# A Nanobody on the Helices and Loops of a DUF7673 Domain

The surface covered by this nanobody belongs to a DUF7673 domain-containing protein from Burkholderiales. It takes in the target's N-terminal helix and a later run of short helices and loops, where aromatic and aliphatic side chains lie among polar ones.

Target sequence: MAALCRLLKIAQGDSGQCRHVAGFLLSLYNGNRFKMDLTDFRCLDQAIFADCLAVLKMDYRPAMEVHCYFLNGGEIFEQLAADWNIRDYSLEVPR

Starting nanobody: QVQLQESGGGLVQAGGSLRLSCAASGRTDGIVTEGWFRQAPGKEREFVATIIDEVDLTYYTDSVKGRFTISRDNAKNTVYLQMNSLKPDDTAVYYCAALIVYEDEDGRDKADEYWGQGTQVTVSS

Here is the predicted structure of the unmutated complex.
């Protein structure tokens, strides 16, 4: 849980790592809408990568969704997607 | 198991300021997020501001960004909402809330929400 909070803080930054962390968190939040390229892990500092692994272990057999750890979890993750303009695969692409 | 007590509400003229306080007591370990919600007459309760305690990360609804500031005093287990440039549309009952994460009897994570009784904020034009 502490790792999840640390990753959220990193995702609010403005570097390339921060975007990758945002993508990671959003893919856990809603994997149908948000996809992660696993090679993005290669761009992360070791401590950040370790936090990602801790969250994956927590979410492997989840008791609750990652956004349910926060009072306004839905707003937090939707704002994160909007702030980074992360591609939302649930939207139809015109042919 | 957690009790939340709001204070600092009242009547203020448009453009004025108020500071709300929310003191937490009881079993405050395990609090993950704290914040403020508000409910105007005839409307649904809405999110105003929250803070994630461990990392001091703050979130605001769009209508209050730049005007309201949430903060914590860890020594007092108290969360504040500084409300500046108040508008008549900010008139509502403001509720303090806290979310606690704990393990249930099966060792699974659970979250429970705790709410204060509310404090009235009235902004006159």
């Amino acid at each position: 849980m502490a790792a999840l909070c640390r990753l959220l803080k990193i995702a609010q930054g403005d570097s390339g790592q921060c975007r990758h962390v945002a993508g990671f968190l959003l893919s856990l939040y809603n994997g149908n809408r948000f996809k992660m390229d696993l090679t993005d892990f290669r761009c992360l500092d070791q401590a950040i990568f370790a936090d990602c692994l801790a969250v994956l272990k927590m979410d492997y057999r989840p008791a609750m969704e990652v956004h349910c750890y926060f009072l306004n979890g839905g707003e937090i993750f939707e704002q994160l997607a909007a702030d980074w303009n992360i591609r939302d695969y649930s939207l139809e692409v015109p042919r | 198991q957690v009790q939340l007590q709001e204070s600092g509400g009242g009547l203020v003229q448009a453009g004025g300021s108020l500071r709300l306080s929310c003191a937490a007591s009881g079993r405050t370990d395990g609090i993950v997020t704290e914040g403020w919600f508000r409910q105007a007459p005839g409307k649904e309760r809405e999110f105003v501001a929250t803070i994630i305690d461990e990392v001091d990360l703050t979130y605001y609804t769009d209508s209050v960004k730049g005007r309201f500031t949430i903060s914590r005093d860890n020594a007092k287990n108290t969360v504040y909402l500084q409300m500046n440039s108040l508008k008549p549309d900010d008139t509502a009952v403001y509720y303090c809330a806290a979310l606690i994460v704990y393990e249930d009897e099966d060792g699974r994570d659970k979250a429970d929400e705790y709410w204060g009784q509310g404090t009235q904020v009235t902004v006159s034009s």

Residues are numbered sequentially along each chain, without an antibody numbering scheme. All structures are computed, and each mutation's effect is inferred from the modelled interface rather than measured. Every mutant is built on and compared with the template, the best design so far.

At the outset, the binder's CDR2 lies along the target helix bearing Cys5, Leu8, Lys9 and Gln12. CDR1, CDR3 and nearby framework residues gather around the target's Tyr69, Phe70, Leu71 and Asn72, while CDR3 also reaches its Ala63 and Met64.

## Around the edges of the site

With I52L/Y59L/E113R, predicted affinity falls. Binder Leu59 still touches target Ile76 but lacks the tyrosine's contact and hydrogen bond with Gln12. Leu52 keeps its predecessor's partners. Arg113 gains a hydrogen bond to the target's Leu71 backbone, while binder Thr33 loses one. No single mutation can be blamed.

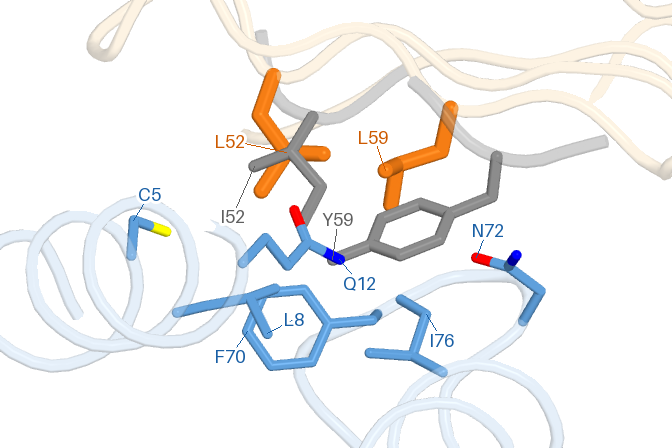
I52L and Y59L near target Cys5, Gln12, Phe70 and Ile76, with old side chains gray, new ones orange and target residues blue. Only one of the repeated predictions is pictured each time, with dashes for its possible hydrogen bonds; the description keeps to bonds found in a majority of the models.

A111I is predicted to be harmless. The larger CDR3 side chain adds target Tyr69 to its contact with Met64, but CDR1 loses its packing on Phe70 and its bond to the Leu71 backbone. Gain and loss may cancel, and the template stays.

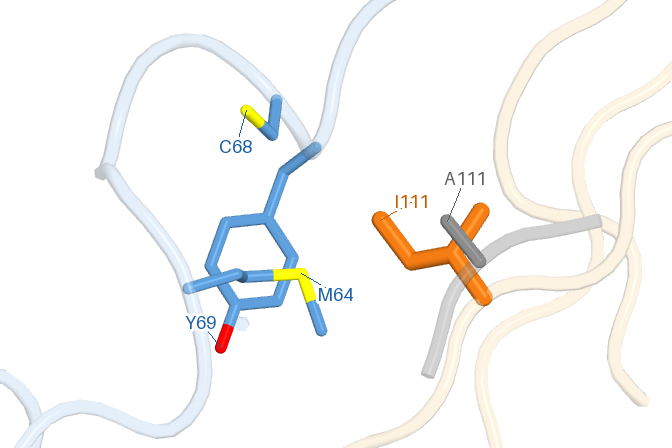
A111I beside target Met64 and Tyr69.

E54D/I100L/D106Y likewise leaves predicted affinity about level and is not kept. The shorter Asp54 no longer reaches target Ala2, and binder positions 100 and 106 have no steady partner before or after.

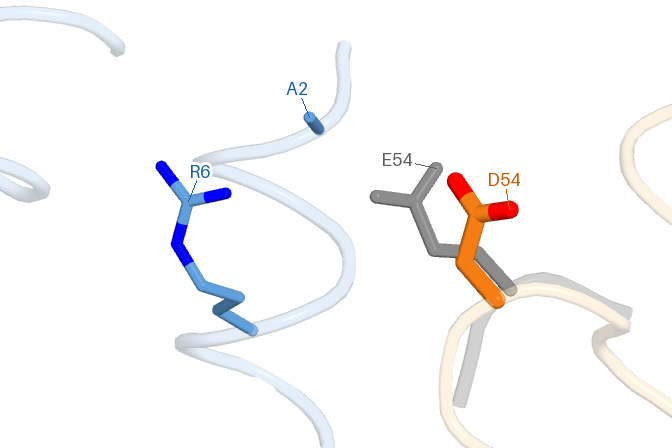
E54D with target Ala2 and Arg6.

## The Leu71 loop and its flanks

For G35E, predicted affinity falls sharply. Binder Gly35 only grazes target Leu71, whereas glutamate packs against it and hydrogen-bonds to its backbone. Binder Thr33 and Thr50 both lose hold of that leucine, however. A long, charged side chain probably crowds a space that glycine leaves open.

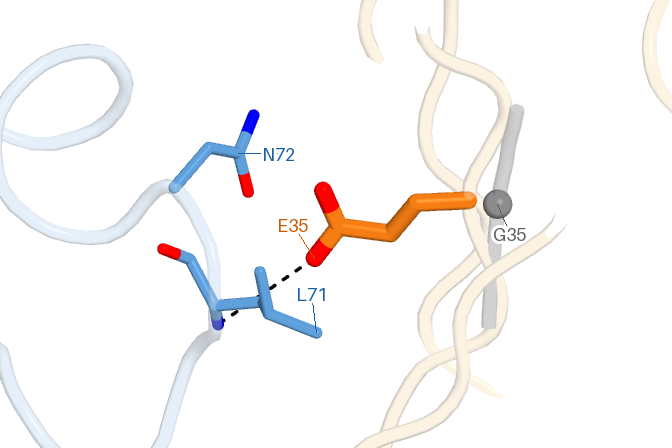
G35E next to target Leu71 and Asn72.

L57F/Y59K/A111I is predicted to be harmful. Binder Phe57 keeps the leucine's contacts along the target helix, but Lys59 gives up Gln12 and touches only Ile76. Ile111 again reaches target Tyr69, and Thr33 switches its backbone partner from Leu71 to Tyr69. Since A111I alone is neutral, suspicion rests on the CDR2 pair.

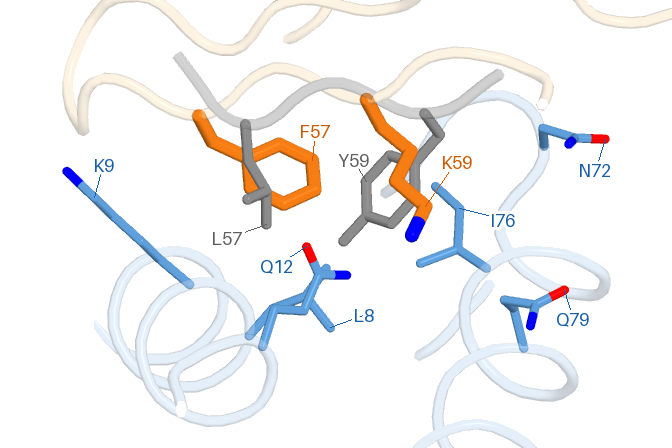
L57F and Y59K facing target Leu8, Lys9, Gln12 and Ile76.

V32T/I52V/R108Y makes little difference to predicted affinity, so the template stands. Binder Thr32 trades packing on target Phe70 for a hydrogen bond to the Tyr69 backbone, which valine's side chain cannot offer. The smaller Val52 loses target Cys5, and Tyr108 rests on Ala63 as arginine does.

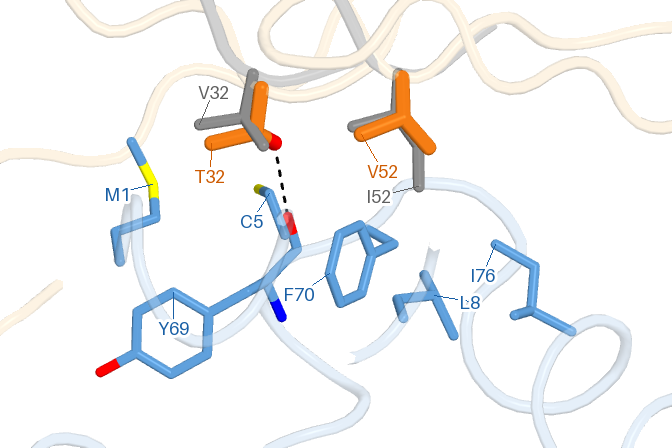
V32T and I52V among target Met1, Cys5, Tyr69 and Phe70.

Predicted affinity drops with L99M/R108S/E113Y. Binder Met99 adds target Phe70 to its contacts and Tyr113 stays on Leu71, but little Ser108 scarcely reaches Ala63. Binder Ile52 also loses target Cys5, and Val101 loses Met64. These scattered losses may outweigh the gain.

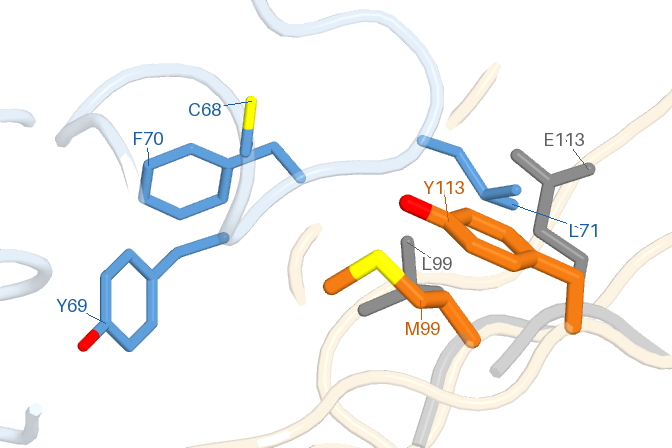
L99M and E113Y around target Tyr69, Phe70 and Leu71.

## The Gln12–Ile76 patch and the N-terminal helix

Y59N is predicted to be neutral and is not retained. Asparagine preserves the hydrogen bond to target Gln12 but gives up the packing on Gln12 and Ile76. The binder's aromatic ring is evidently dispensable here.

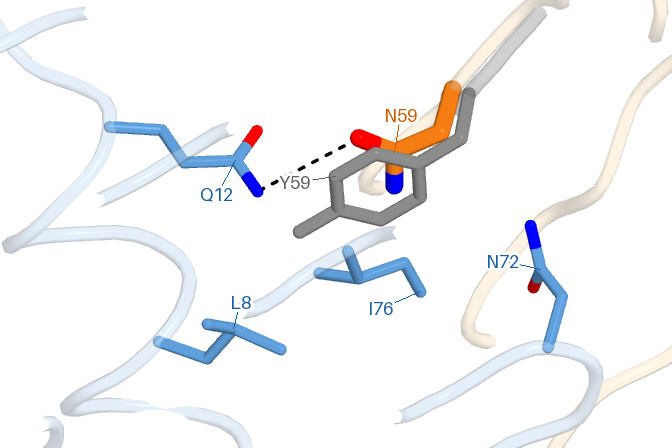
Y59N near target Gln12 and Ile76.

With Y59L, predicted affinity rises, and this mutant becomes the template. Leucine forfeits the hydrogen bond but, unlike in the first mutant, packs on both target Gln12 and Ile76. Nearby, binder Val55 gains target Arg6, and Asp56 forms a backbone hydrogen bond with Lys9. A compact nonpolar side chain may let CDR2 settle better against the helix. The first mutant's decline therefore seems to involve I52L or E113R.

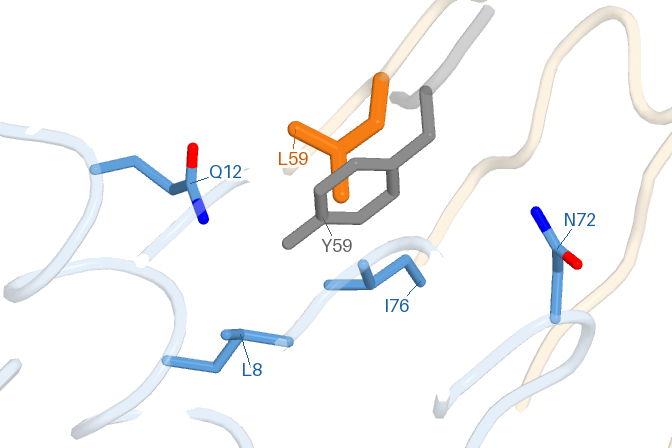
Y59L with target Leu8, Gln12 and Ile76.

V32N/T33S/E54Q is predicted to be helpful and is carried forward. Binder Asn32 stays on target Met1 and adds a hydrogen bond to the Tyr69 backbone. Ser33 sheds threonine's packing yet keeps the bond to the Leu71 backbone. Uncharged Gln54 packs on target Cys5, where glutamate in this template merely brushes Ala2. Small polar residues plausibly suit the target's exposed backbone, though the credit cannot be divided.

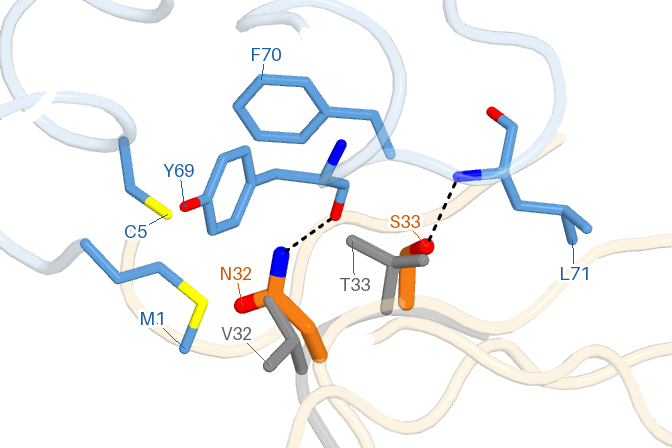
V32N and T33S beside target Met1, Tyr69 and Leu71.

Predicted affinity also rises with D53V/L57F/T58G, which becomes the template. Binder Phe57 lies on target Lys9 and Gln12, replacing leucine's contacts with Leu8 and Gln12; a flat ring can cover the methylene groups of such long polar side chains. Binder Ile52 picks up Leu8, and Gln54 reaches Ala2. Positions 53 and 58 make no steady target contact, so any contribution from them is presumably indirect, perhaps through the shape of CDR2.

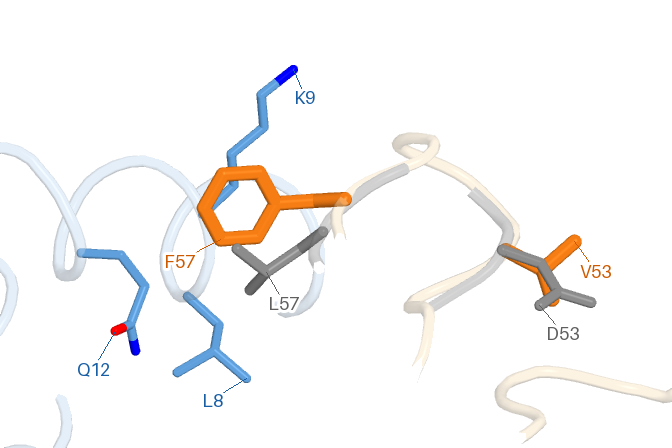
L57F and D53V with target Leu8, Lys9 and Gln12.

The reversion L59Y is predicted to be harmful. Tyrosine touches target Leu8 as well as Gln12 and Ile76, but its original hydrogen bond does not return. The added packing does not explain the decline, which nonetheless confirms the modelled preference for leucine in a second background.

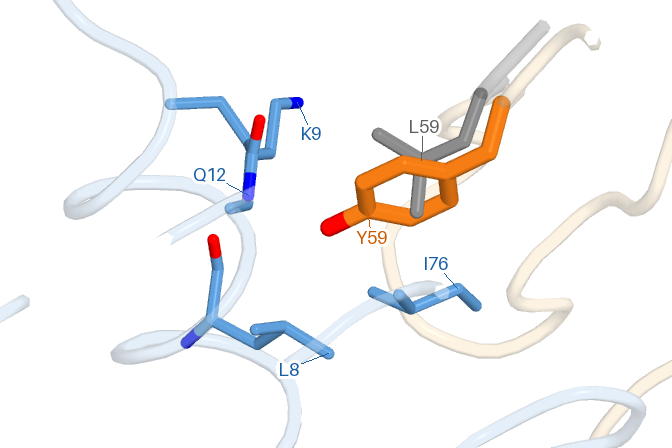
L59Y facing target Leu8, Gln12 and Ile76.

## Across the Tyr69–Leu71 stretch and its neighbors

E34S/L59I/L99R leaves predicted affinity essentially unchanged, and the template is kept. Binder Ile59 holds target Gln12 and Ile76 and adds Leu8. Arg99 exchanges target Tyr69 for Cys68, hydrogen-bonding to its backbone, while its aliphatic stem stays on Phe70 and Leu71. Position 34 remains marginal.

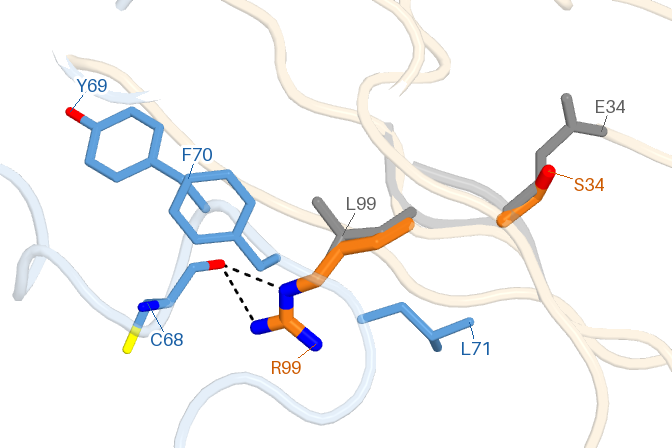
L99R and E34S near target Cys68, Phe70 and Leu71.

With N32S/I52L/L59V, predicted affinity declines. Binder Ser32 reproduces the asparagine's contacts, but Leu52 loses target Cys5 and the shorter Val59 loses Gln12. Binder Val55's backbone hydrogen bond with target Lys9 also disappears. A looser fit of CDR2 on the helix is the likely cause.

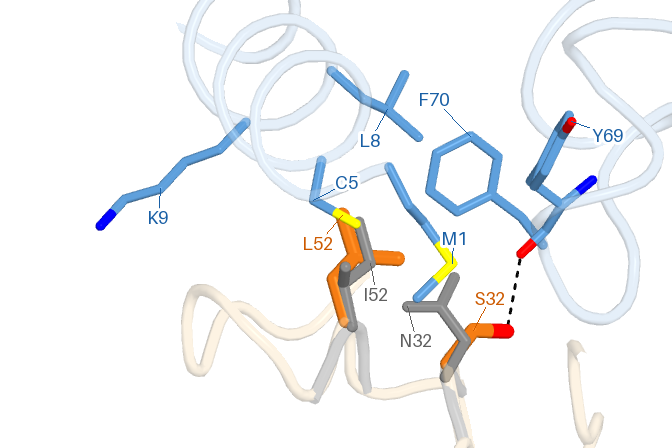
I52L and N32S among target Met1, Cys5, Leu8, Tyr69 and Phe70.

E34V/A97M/R108W is predicted to be harmful. None of the new side chains finds a new partner: Val34 skims target Leu71, Met97 packs on it, and Trp108 sits on Ala63. Binder Ser33 and its framework neighbors add packing on Leu71, but Ser33's hydrogen bond and Glu113's contact are lost. Extra bulk may shift the target loop.

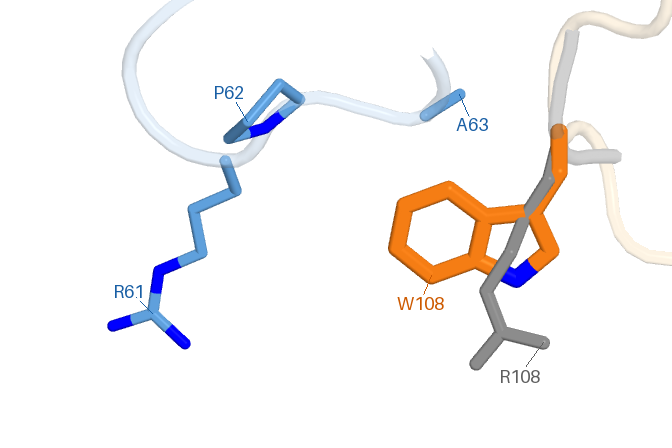
R108W beside target Arg61, Pro62 and Ala63.

S33V alone lowers predicted affinity. Valine packs on target Phe70 and Leu71 but has no hydroxyl, and the bond to the Leu71 backbone vanishes. Binder Gln54 also loses target Cys5, and Val101 loses Met1. In this template, a small polar group appears to be worth more than added nonpolar contact.

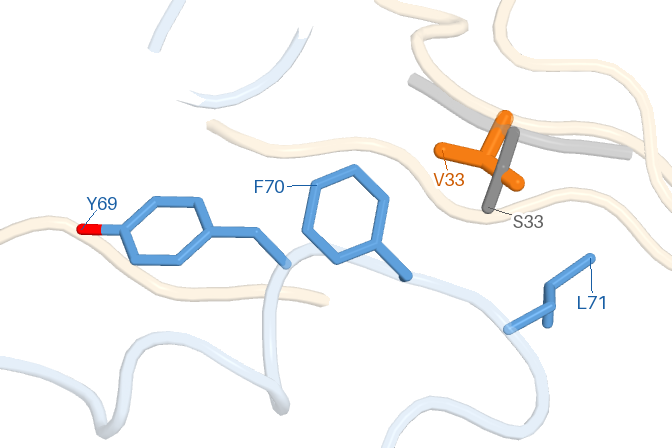
S33V against target Phe70 and Leu71.

Predicted affinity falls steeply for I52Y/D109E/E113L. Binder Glu109 keeps the hydrogen bond to target Tyr69, but Leu113 all but leaves Leu71. Tyr52 loses target Cys5, Gln54 comes off the helix, and Val55 loses its bond with Lys9. The ring may be too large for the space beside target Leu8 and Phe70, although its effect is not isolated.

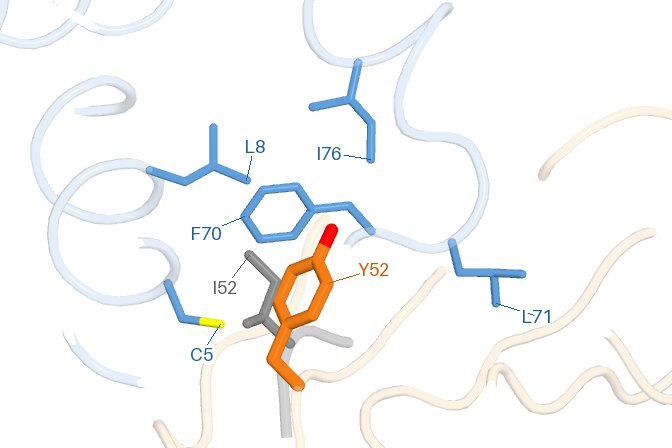
I52Y near target Cys5, Leu8 and Phe70.

S33E/L59V/E113D is predicted to be very harmful. Binder Glu33 retains a hydrogen bond to the target's Leu71 backbone but brings a charge against Phe70 and Leu71, so the bond alone is apparently not enough. The shortened Val59 misses target Gln12, and Asp113 hardly reaches Leu71. Any of these could contribute.

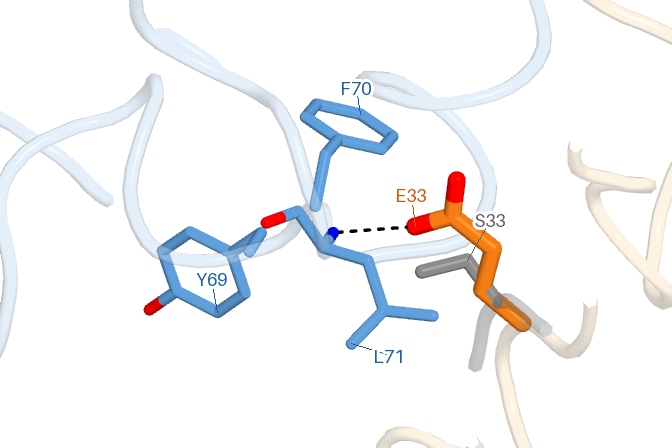
S33E beside target Phe70 and Leu71.

I52L/F57D/L99I brings a large fall in predicted affinity. Binder Leu52 loses target Cys5, Ile99 loses Tyr69, and Asp57 keeps Lys9 but not Gln12. Val55's bond with Lys9 goes too. Placing an acid beside the target's lysine does not appear to make up for the lost packing.

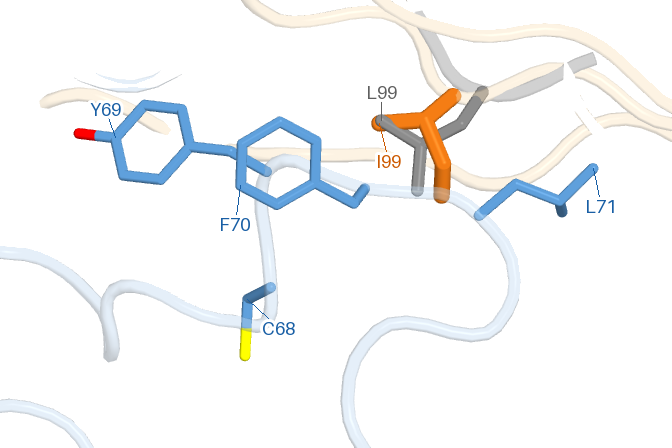
L99I with target Tyr69, Phe70 and Leu71.

## The interface as a whole

The best design carries V32N/T33S/D53V/E54Q/L57F/T58G/Y59L. Its predicted affinity is far above that of the starting nanobody, and its interface is modelled with confidence.

Final nanobody: QVQLQESGGGLVQAGGSLRLSCAASGRTDGINSEGWFRQAPGKEREFVATIIVQVDFGLYTDSVKGRFTISRDNAKNTVYLQMNSLKPDDTAVYYCAALIVYEDEDGRDKADEYWGQGTQVTVSS

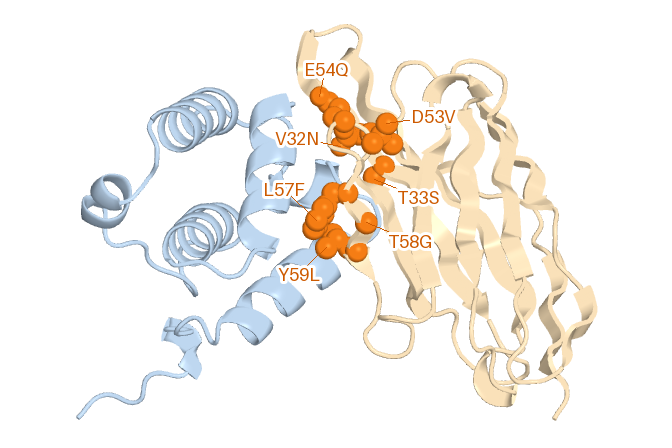
The final complex, with the target pale blue, the binder pale orange and side chains that differ from the start as orange spheres.

Along the target's N-terminal helix, the predictions favor a closely fitted, largely nonpolar CDR2. The clearest case is binder position 59, where leucine spans target Gln12 and Ile76 and outperforms tyrosine. Ile52 bridges target Cys5, Leu8 and Phe70, while Gln54, Val55 and Phe57 line the helix, though none of these is tested alone.

At the target's Tyr69–Leu71 backbone, they favor small, uncharged hydrogen-bonding residues at binder positions 32 and 33, and room left by Gly35. The final design surrounds target Leu71 with Phe37, Ala97, Leu99 and Glu113, and holds Tyr69 through Asp109.

The predictions argue most directly against glutamate at binder position 35 and valine at 33. Leucine or tyrosine at 52, valine at 59 and acids at 33 or 57 appear only in poorer mutants, always with other mutations. Throughout, a new contact is predicted to be of little use if the neighboring residues lose their fit.